User: The target is a Tol-pal system-associated acyl-CoA thioesterase from Gammaproteobacteria: MKQGEEFSFPLRVYIEDTDAGGIVYYVNYLKFMERARTEYMRVLGYGKDYIFNNDLMFVVRHVAVEYQAPAQLDDELRATAQISDLRGASMTFSQQVCRGDEVLARGDVRIACVDRNTVKPRRMPRDMVARLSGGE

The starting design is an 81-residue minibinder: GEERRRRAKAAADRIASRIARKYGLSEPERIQAKLYAFYLLSGKADLDRFRARLRSIKNEEERRAYEDLAEAVERYLEENQ

Predicted structure:
């Protein structure tokens, strides 16, 4: 895979993200990572309209997350996304949730491309694969 | 410093593991307990205020687990400062 710039999506921890003790409930780190992936794809031109017009659907097949330190209410965070493996019908994201330079969680997320109508595996459009591969 | 922070992370993991065994916590629950233990050990939270918040937890076994966690954190802090 060609080197691409690591995408970073800023966010703030709101009360709804926390549990009674005042830190982010662990599941919500997955939500932050998902938002980063969505915005990464949108910035590259692969938002809702592209996905629907090409009958695409992206489904999470595997998620592995290491939780290293907590975020708390009102923290300003960054959720990052970078493709670590790219195939014809799948891609893997390497992601972090950070507060400044401190990494709070690391994730590896494998995404499958499927046909929106049949829900069967489907190759990504060639232009998308080329763009995600660094313009090859 | 960083050495103190690294020791606190290790202690948080040990505390959360012990609490998880005692109360039969699932892995997600153990992870959340670990994050809380580190939160308290890092000095970013007031232990007394944390304990006061626990009174609002309706599930008694969950409340007891976090009370024991707070006590373990307190003992660690007393023994290490």
């Amino acid at each position: 895979m060609k080197q691409g710039e690591e995408f970073s999506f800023p966010l703030r921890v709101y009360i709804e993200d926390t549990d009674a003790g005042g830190i982010v409930y662990y599941v919500n780190y997955l939500k932050f990572m998902e938002r980063a992936r969505t915005e990464y794809m949108r910035v590259l031109g692969y938002g809702k309209d592209y996905i629907f017009n090409n009958d695409l659907m992206f489904v999470v097949r595997h998620v592995a997350v290491e939780y290293q330190a907590p975020a708390q209410l009102d923290d300003e965070l960054r959720a990052t996304a970078q493709i670590s493996d790219l195939r014809g019908a799948s891609m893997t994201f390497s992601q972090q949730v950070c507060r400044g330079d401190e990494v709070l969680a690391r994730g590896d997320v494998r995404i499958a491309c499927v046909d929106r109508n049949t829900v069967k595996p489907r190759r990504m459009p060639r232009d998308m694969v080329a763009r995600l591969s660094g313009g090859e | 410093g960083e050495e103190r922070r690294r020791r606190a992370k290790a202690a948080a993991d040990r505390i959360a593991s012990r609490i998880a065994r005692k109360y039969g916590l699932s892995e997600p629950e153990r992870i959340q307990a670990k994050l809380y233990a580190f939160y308290l050990l890092s000095g970013k939270a007031d232990l007394d205020r944390f304990r006061a918040r626990l009174r609002s937890i309706k599930n008694e076994e969950e409340r007891r687990a976090y009370e024991d966690l707070a006590e373990a954190v307190e003992r660690y802090l007393e023994e290490n400062q």

Where does it sit?

Expert: Its second helix lies across two stretches of the target, Asp19 to Tyr26 and Tyr67 to Pro70, which offer an acidic side chain, exposed backbone and nonpolar surfaces. All structures and effects on binding described here are computed, not measured.

User: The first round is Pro28Tyr + Gln32Lys + Leu35Ile. What happens?

Expert: Binder Pro28 rests on target Tyr26, Gln32 hydrogen-bonds to target Asp19 and the Val24 and Tyr26 backbone, and Leu35 lies against target Tyr67, Ala69 and Pro70. The variant ranks far lower than the start. It has no reliable predicted placement, and no single mutation can be blamed.

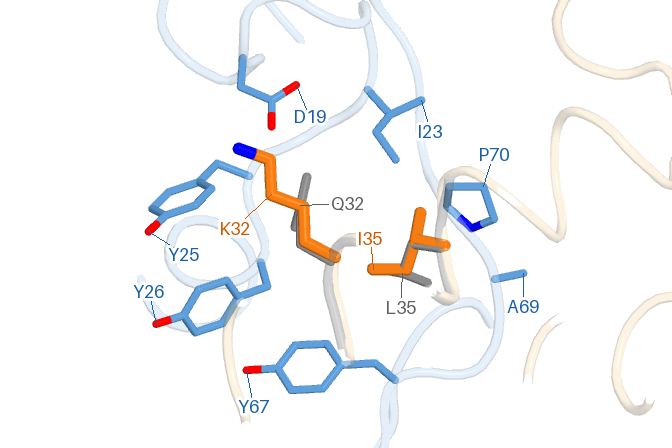
Leu35Ile and Gln32Lys are overlaid on the earlier pose, old side chains gray and new ones orange, with target residues including Asp19, Tyr26 and Tyr67 in blue. Each close-up shows one of several predicted models, with close polar atoms joined by dashes; a bond that most other predictions lack is treated as absent in the text.

User: What about Leu35Glu alone?

Expert: Replacing the leucine that touches target Tyr67, Ala69 and Pro70 ranks far lower, and leaves the binder's position uncertain. A carboxylate is probably costly to bury against these largely nonpolar residues.

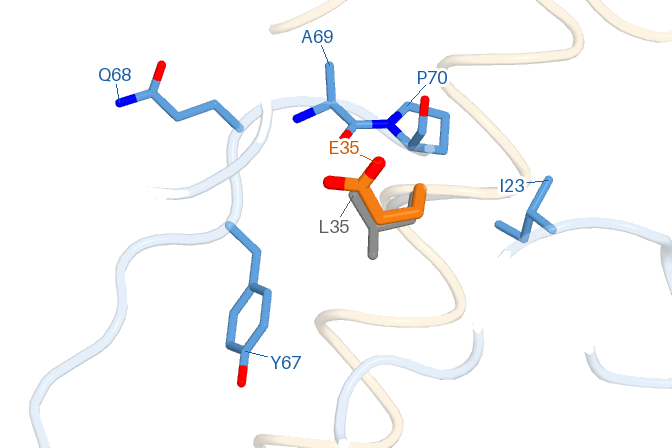
Leu35Glu is overlaid on the earlier pose beside target Tyr67, Ala69 and Pro70.

User: And Phe38His?

Expert: Binder Phe38 leans on target Ala69 and Pro70. With histidine the design ranks about the same, so phenylalanine stays. The new ring keeps both contacts and hydrogen-bonds to the target's Gln68 backbone, a gain perhaps offset by the cost of taking a polar group out of water.

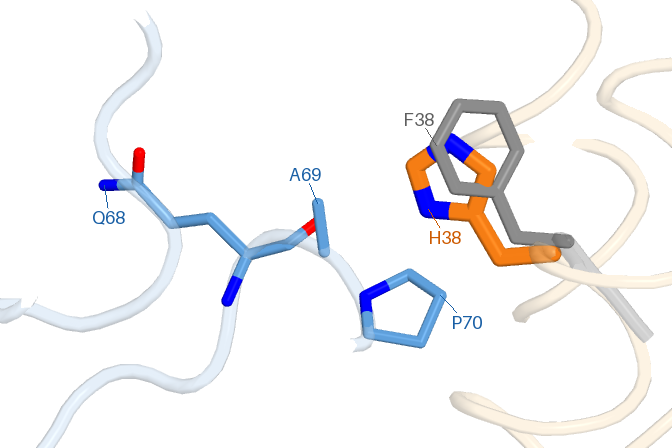
Phe38His is shown with target Gln68, Ala69 and Pro70.

User: Binder Tyr39 lies against target Ile23 and Pro70. What does Tyr39Thr do?

Expert: It ranks far lower. No dependable arrangement emerges, but threonine is probably too short to span the surface that the ring covers.

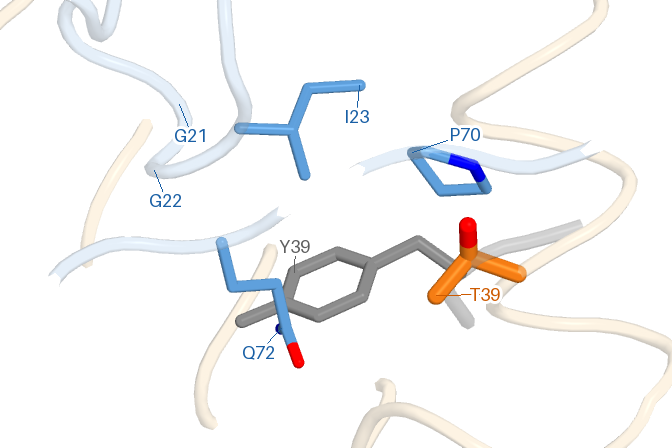
Tyr39Thr is shown near target Ile23, Pro70 and Gln72.

User: How does Lys44Gln fare?

Expert: Lys44, in a binder loop, sits near the target's Arg99, which is also positive. The ranking is essentially unchanged, and lysine stays. Glutamine only grazes target Pro70, Gln72 and Arg99, and any repulsion it relieves seems minor.

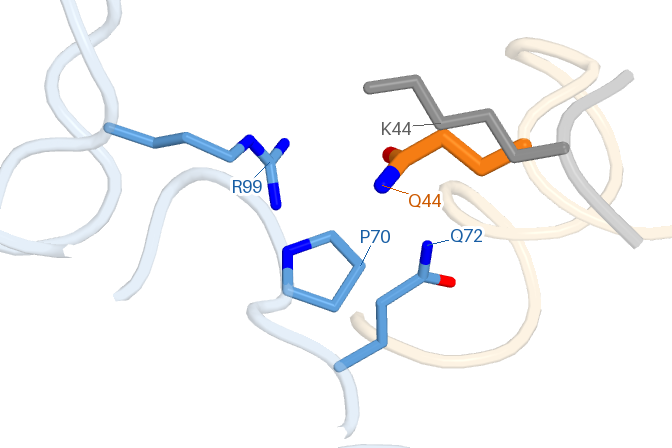
Lys44Gln appears with target Pro70, Gln72 and Arg99.

User: Tyr36Phe removes a hydroxyl. What follows?

Expert: Binder Tyr36 nestles against target Asp19, Gly21 and Ile23, hydrogen-bonding to Asp19 and the Gly21 and Gly22 backbone. Phenylalanine ranks lower, with no trustworthy placement. The hydroxyl's bonds to this target loop probably matter beyond what the ring supplies.

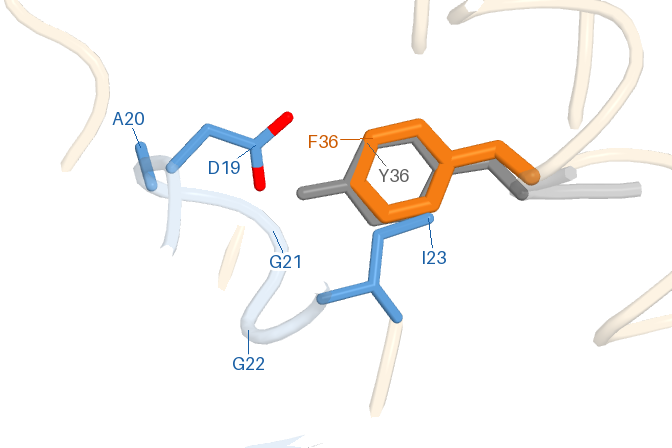
Tyr36Phe is shown beside target residues Asp19 to Ile23.

User: What about Pro28Gly, at the proline that rests on target Tyr26?

Expert: It ranks higher and becomes the best design so far. Glycine hardly reaches Tyr26, so the contacts don't explain the gain. Removing the rigid proline may let this end of the helix settle more easily.

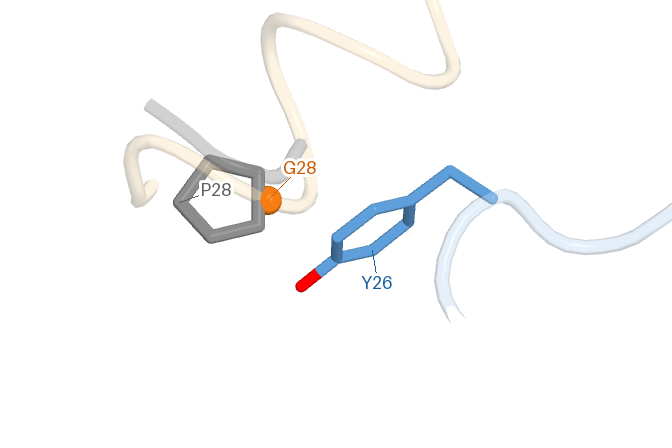
Pro28Gly is shown with target Tyr26.

User: With Gly28 carried forward, what does Leu35Phe do?

Expert: This replaces the leucine facing target Tyr67, Ala69 and Pro70, and ranks far lower, without a credible binding position. Since glutamate also fares badly, the spot seems to need both nonpolar character and leucine's size and shape.

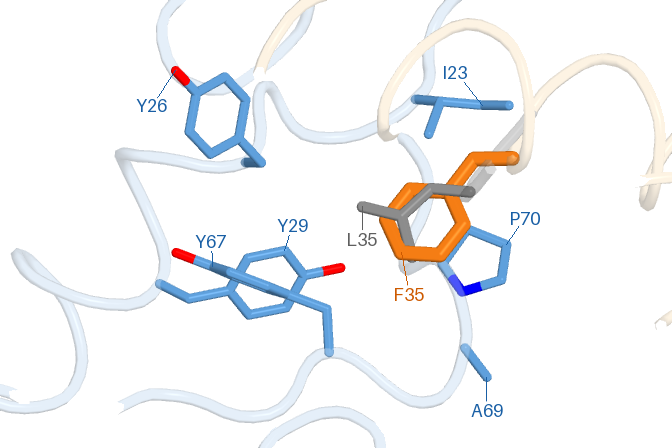
Leu35Phe is shown among target Tyr26, Tyr67, Ala69 and Pro70.

User: Binder Lys34 hydrogen-bonds to the target's Tyr67 backbone. How does Lys34Ala compare?

Expert: The design ranks higher, and Ala34 is kept. Alanine makes no lasting target contact, but the binder shifts. Its Tyr39 gains target Gln68 and Ala69, and its Lys44 reaches Ala69. Meanwhile binder Arg5 loses a salt bridge to target Glu102, Ile31 leaves target Tyr67, and Leu35 leaves target Ala69. The new seating may be worth more than the contacts given up.

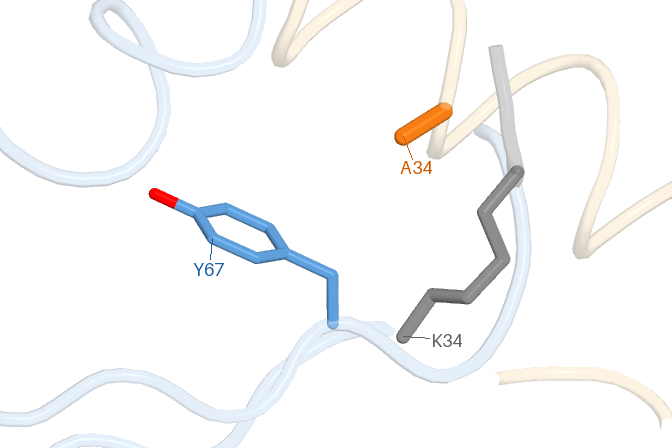
Lys34Ala is shown with target Tyr67.

User: What happens with Tyr39Met?

Expert: Binder Tyr39 now covers target Ile23, Gln68, Ala69 and Pro70. Methionine ranks far lower. It touches target Ile23, Pro70 and Gln72, and the binder moves, regaining the Arg5 salt bridge but losing contacts such as Tyr36's bond to the target's Ile23 backbone. As the threonine result suggests, a broad ring may be what holds this seating.

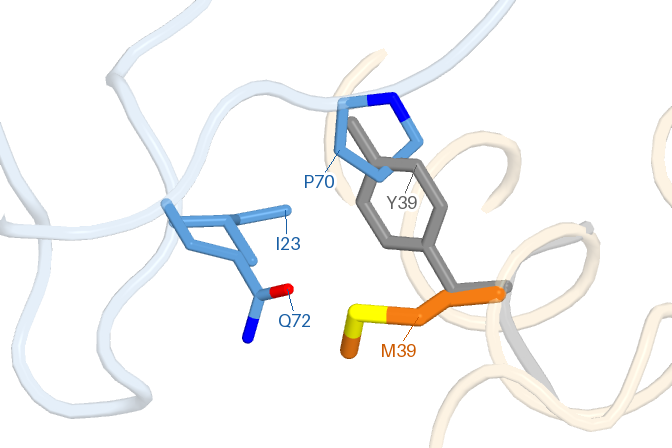
Tyr39Met is shown near target Ile23, Pro70 and Gln72, with the old binder overlaid on the new pose.

User: And Arg55Lys, in the binder's third helix?

Expert: Arg55 has no persistent contact with the target. The variant ranks level with the best design so far and is not kept. Lysine preserves the charge and likewise stays off the interface.

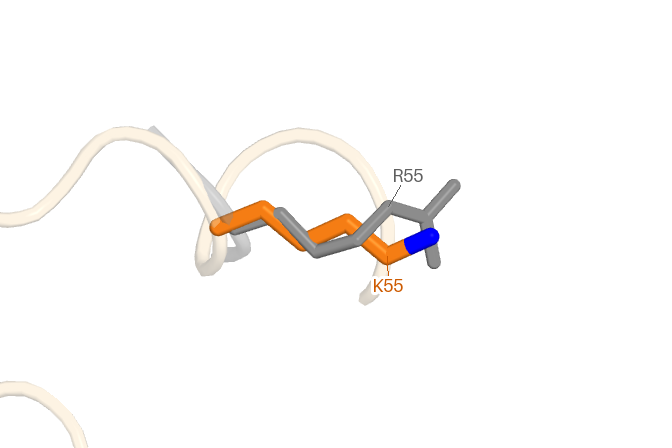
Arg55Lys is shown with no target residue close enough to draw.

User: What does Gly1Ser do?

Expert: The binder's first residue has no stable partner on the target. The ranking holds about steady, so glycine remains. Serine finds no partner either, and a new bond from binder Arg53 to the target's Ala20 backbone brings no evident benefit.

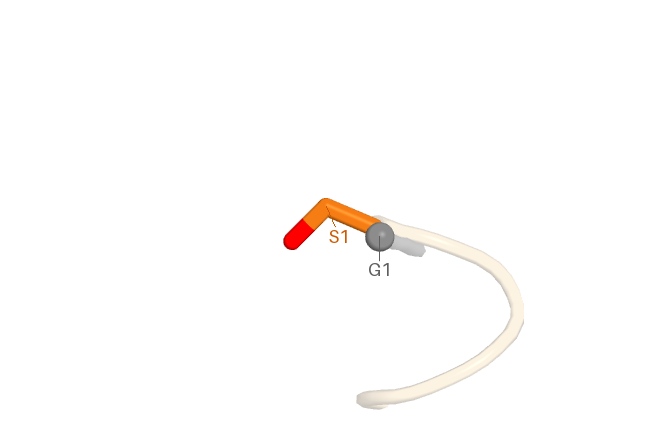
Gly1Ser is shown with no target residue in drawing range.

User: Tyr66, in the binder's fourth helix, hydrogen-bonds to target Asp19. What about Tyr66His?

Expert: It ranks about the same and is set aside. Histidine just brushes target Gly21, and binder Tyr36 loses its bond to the target's Ile23 backbone. Tyr66's bond seems dispensable, perhaps because binder Gln32 and Tyr36 already engage Asp19.

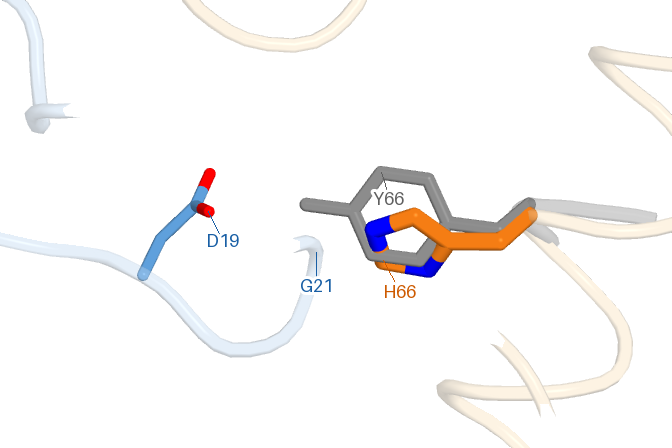
Tyr66His appears with target Asp19 and Gly21.

User: How does Leu35Lys + Tyr36Gln + Tyr39Phe fare?

Expert: Binder Leu35 now touches target Tyr26 and Tyr67, Tyr36 bonds to the target's Asp19 loop, and Tyr39 spans target Ile23 and Gln68 to Pro70. Together the mutations rank far lower, and the binder cannot be placed with confidence. Earlier rounds make the changes at 35 and 36 plausible causes, while the effect of Tyr39Phe alone is unknown.

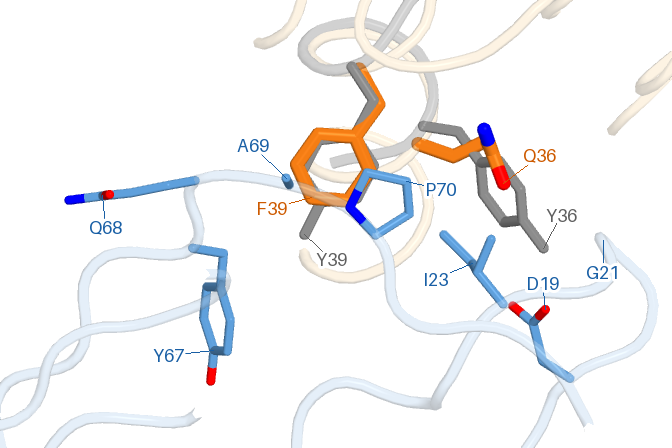
Tyr39Phe and Tyr36Gln are shown near target Asp19, Ile23 and Pro70.

User: And Gln32Ile by itself?

Expert: Binder Gln32 lies against target Tyr25 and hydrogen-bonds to Asp19 and the Val24 and Tyr26 backbone. Isoleucine ranks far lower, with no convincing placement. Glutamine's amide both donates and accepts hydrogen bonds, so a hydrocarbon here probably leaves those target groups unsatisfied.

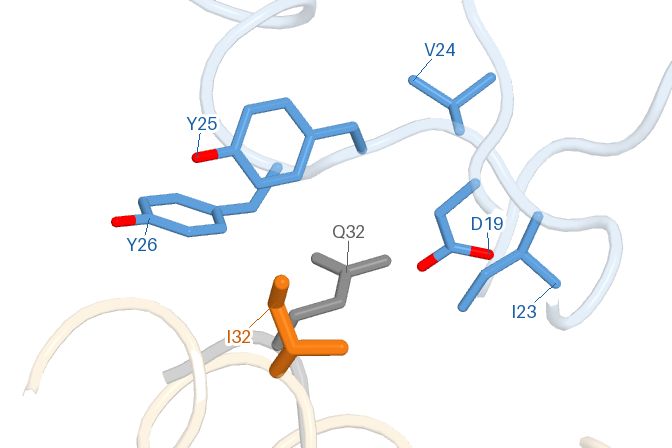
Gln32Ile is shown with target Asp19, Val24, Tyr25 and Tyr26.

User: What comes of Arg5Lys + Lys9Arg + Ala45Leu?

Expert: At this stage binder Arg5 forms a salt bridge with target Glu66, while Lys9 and Ala45 make no consistent target contact. The combination ranks higher, and all three are carried forward. Lys5 scarcely touches Glu66, but Arg9 takes over the salt bridge and bonds to the target's Tyr67 backbone. Leu45 reaches from a binder loop onto target Ile23 and Pro70. Either the polar contacts or the added nonpolar cover could help, and this round cannot separate them.

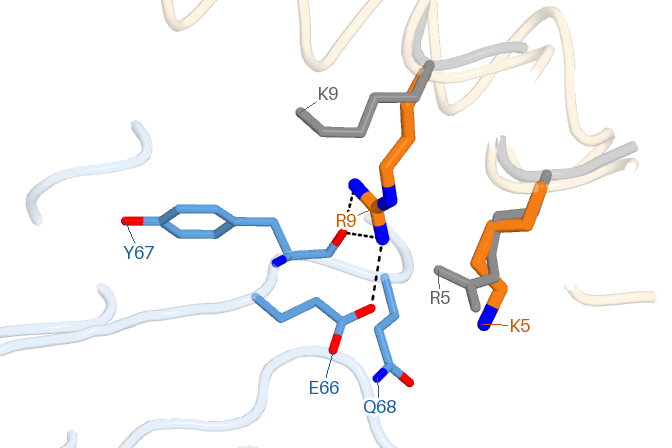
Lys9Arg and Arg5Lys are shown with target Glu66, Tyr67 and Gln68.

User: What about Leu54Val?

Expert: Leu54, in the binder's third helix, does not regularly meet the target. The ranking barely moves, and leucine stays. Valine also sits off the interface, which probably explains the indifference.

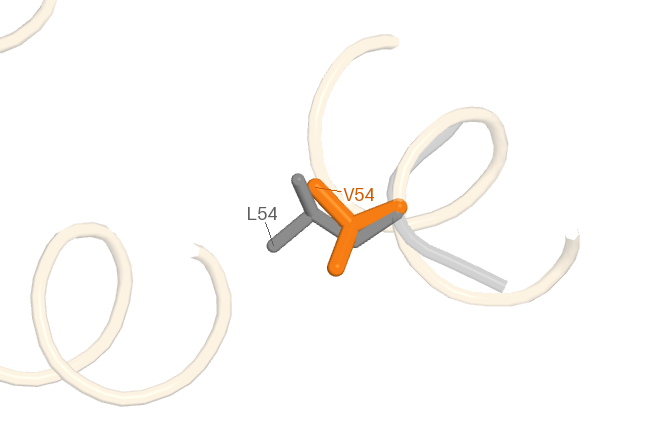
Leu54Val is shown with no target residue near enough to include.

User: And Gln32Met + Phe38Tyr + Tyr39Leu?

Expert: Binder Gln32 bonds to target Asp19, Val24 and Tyr26, Phe38 now only skims target Tyr67 and Gln68, and Tyr39 covers target Ile23 and Gln68 to Pro70. This variant ranks far lower. In a shifted pose, Met32 touches target Ile23, Tyr25 and Tyr26 without hydrogen bonds, Tyr38 meets Ala69 and Pro70, and Leu39 keeps only Pro70. Binder Arg9 and Tyr36 also lose bonds to the target backbone. Losing the amide at 32 and the ring at 39 is a likely cause, though neither is isolated here.

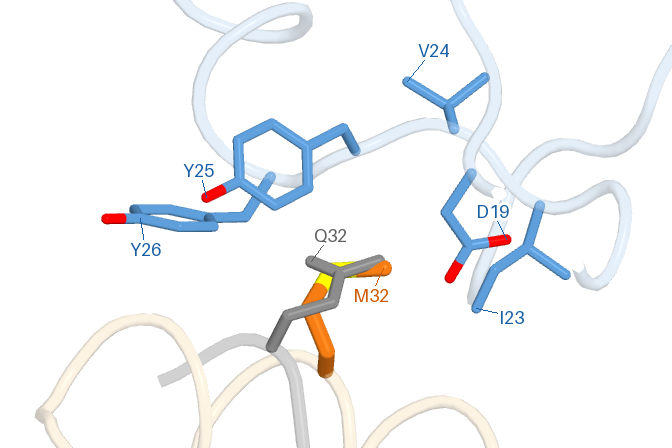
Gln32Met is shown with target Asp19, Ile23, Tyr25 and Tyr26.

User: Which design is best overall?

Expert: The one carrying Arg5Lys + Lys9Arg + Pro28Gly + Lys34Ala + Ala45Leu. It ranks far higher than the start, and its interface is predicted with confidence.

Its sequence is: GEERKRRARAAADRIASRIARKYGLSEGERIQAALYAFYLLSGKLDLDRFRARLRSIKNEEERRAYEDLAEAVERYLEENQ

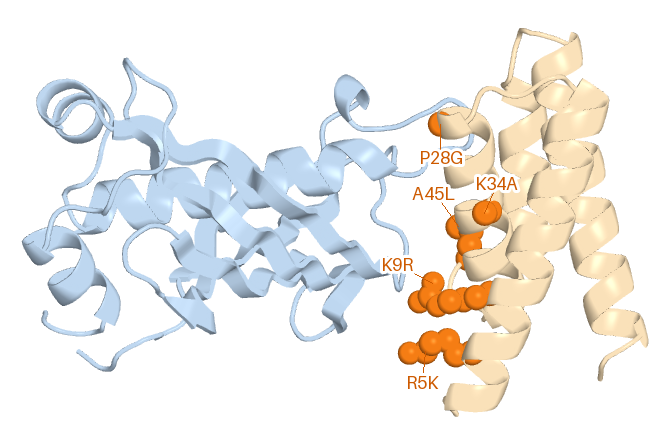
The final complex shows the target in pale blue and the binder in pale orange, with side chains that differ from the start as orange spheres.

User: What does this target want from a binder?

Expert: The predictions favor a core on the binder's second helix. Gln32 supplies an amide for target Asp19 and the Val24 and Tyr26 backbone. Leu35 fits a medium-sized nonpolar side chain against target Tyr26 and Tyr67. Tyr36 brings a ring and hydroxyl to the target's Asp19 to Ile23 loop, and Tyr39 lays a broad ring across target Ile23 and Gln68 to Pro70.

Around that core, they favor small residues at binder positions 28 and 34. They also favor, as a set with Lys5, Arg9 facing target Glu66 and Leu45 covering target Ile23 and Pro70. The single mutations at binder positions 1, 38, 44, 54, 55 and 66 make little difference.

For predicted binding, the binder changes to avoid are a nonpolar side chain at 32, a charge or bulky ring at 35, loss of the hydroxyl at 36, and a nonaromatic residue at 39.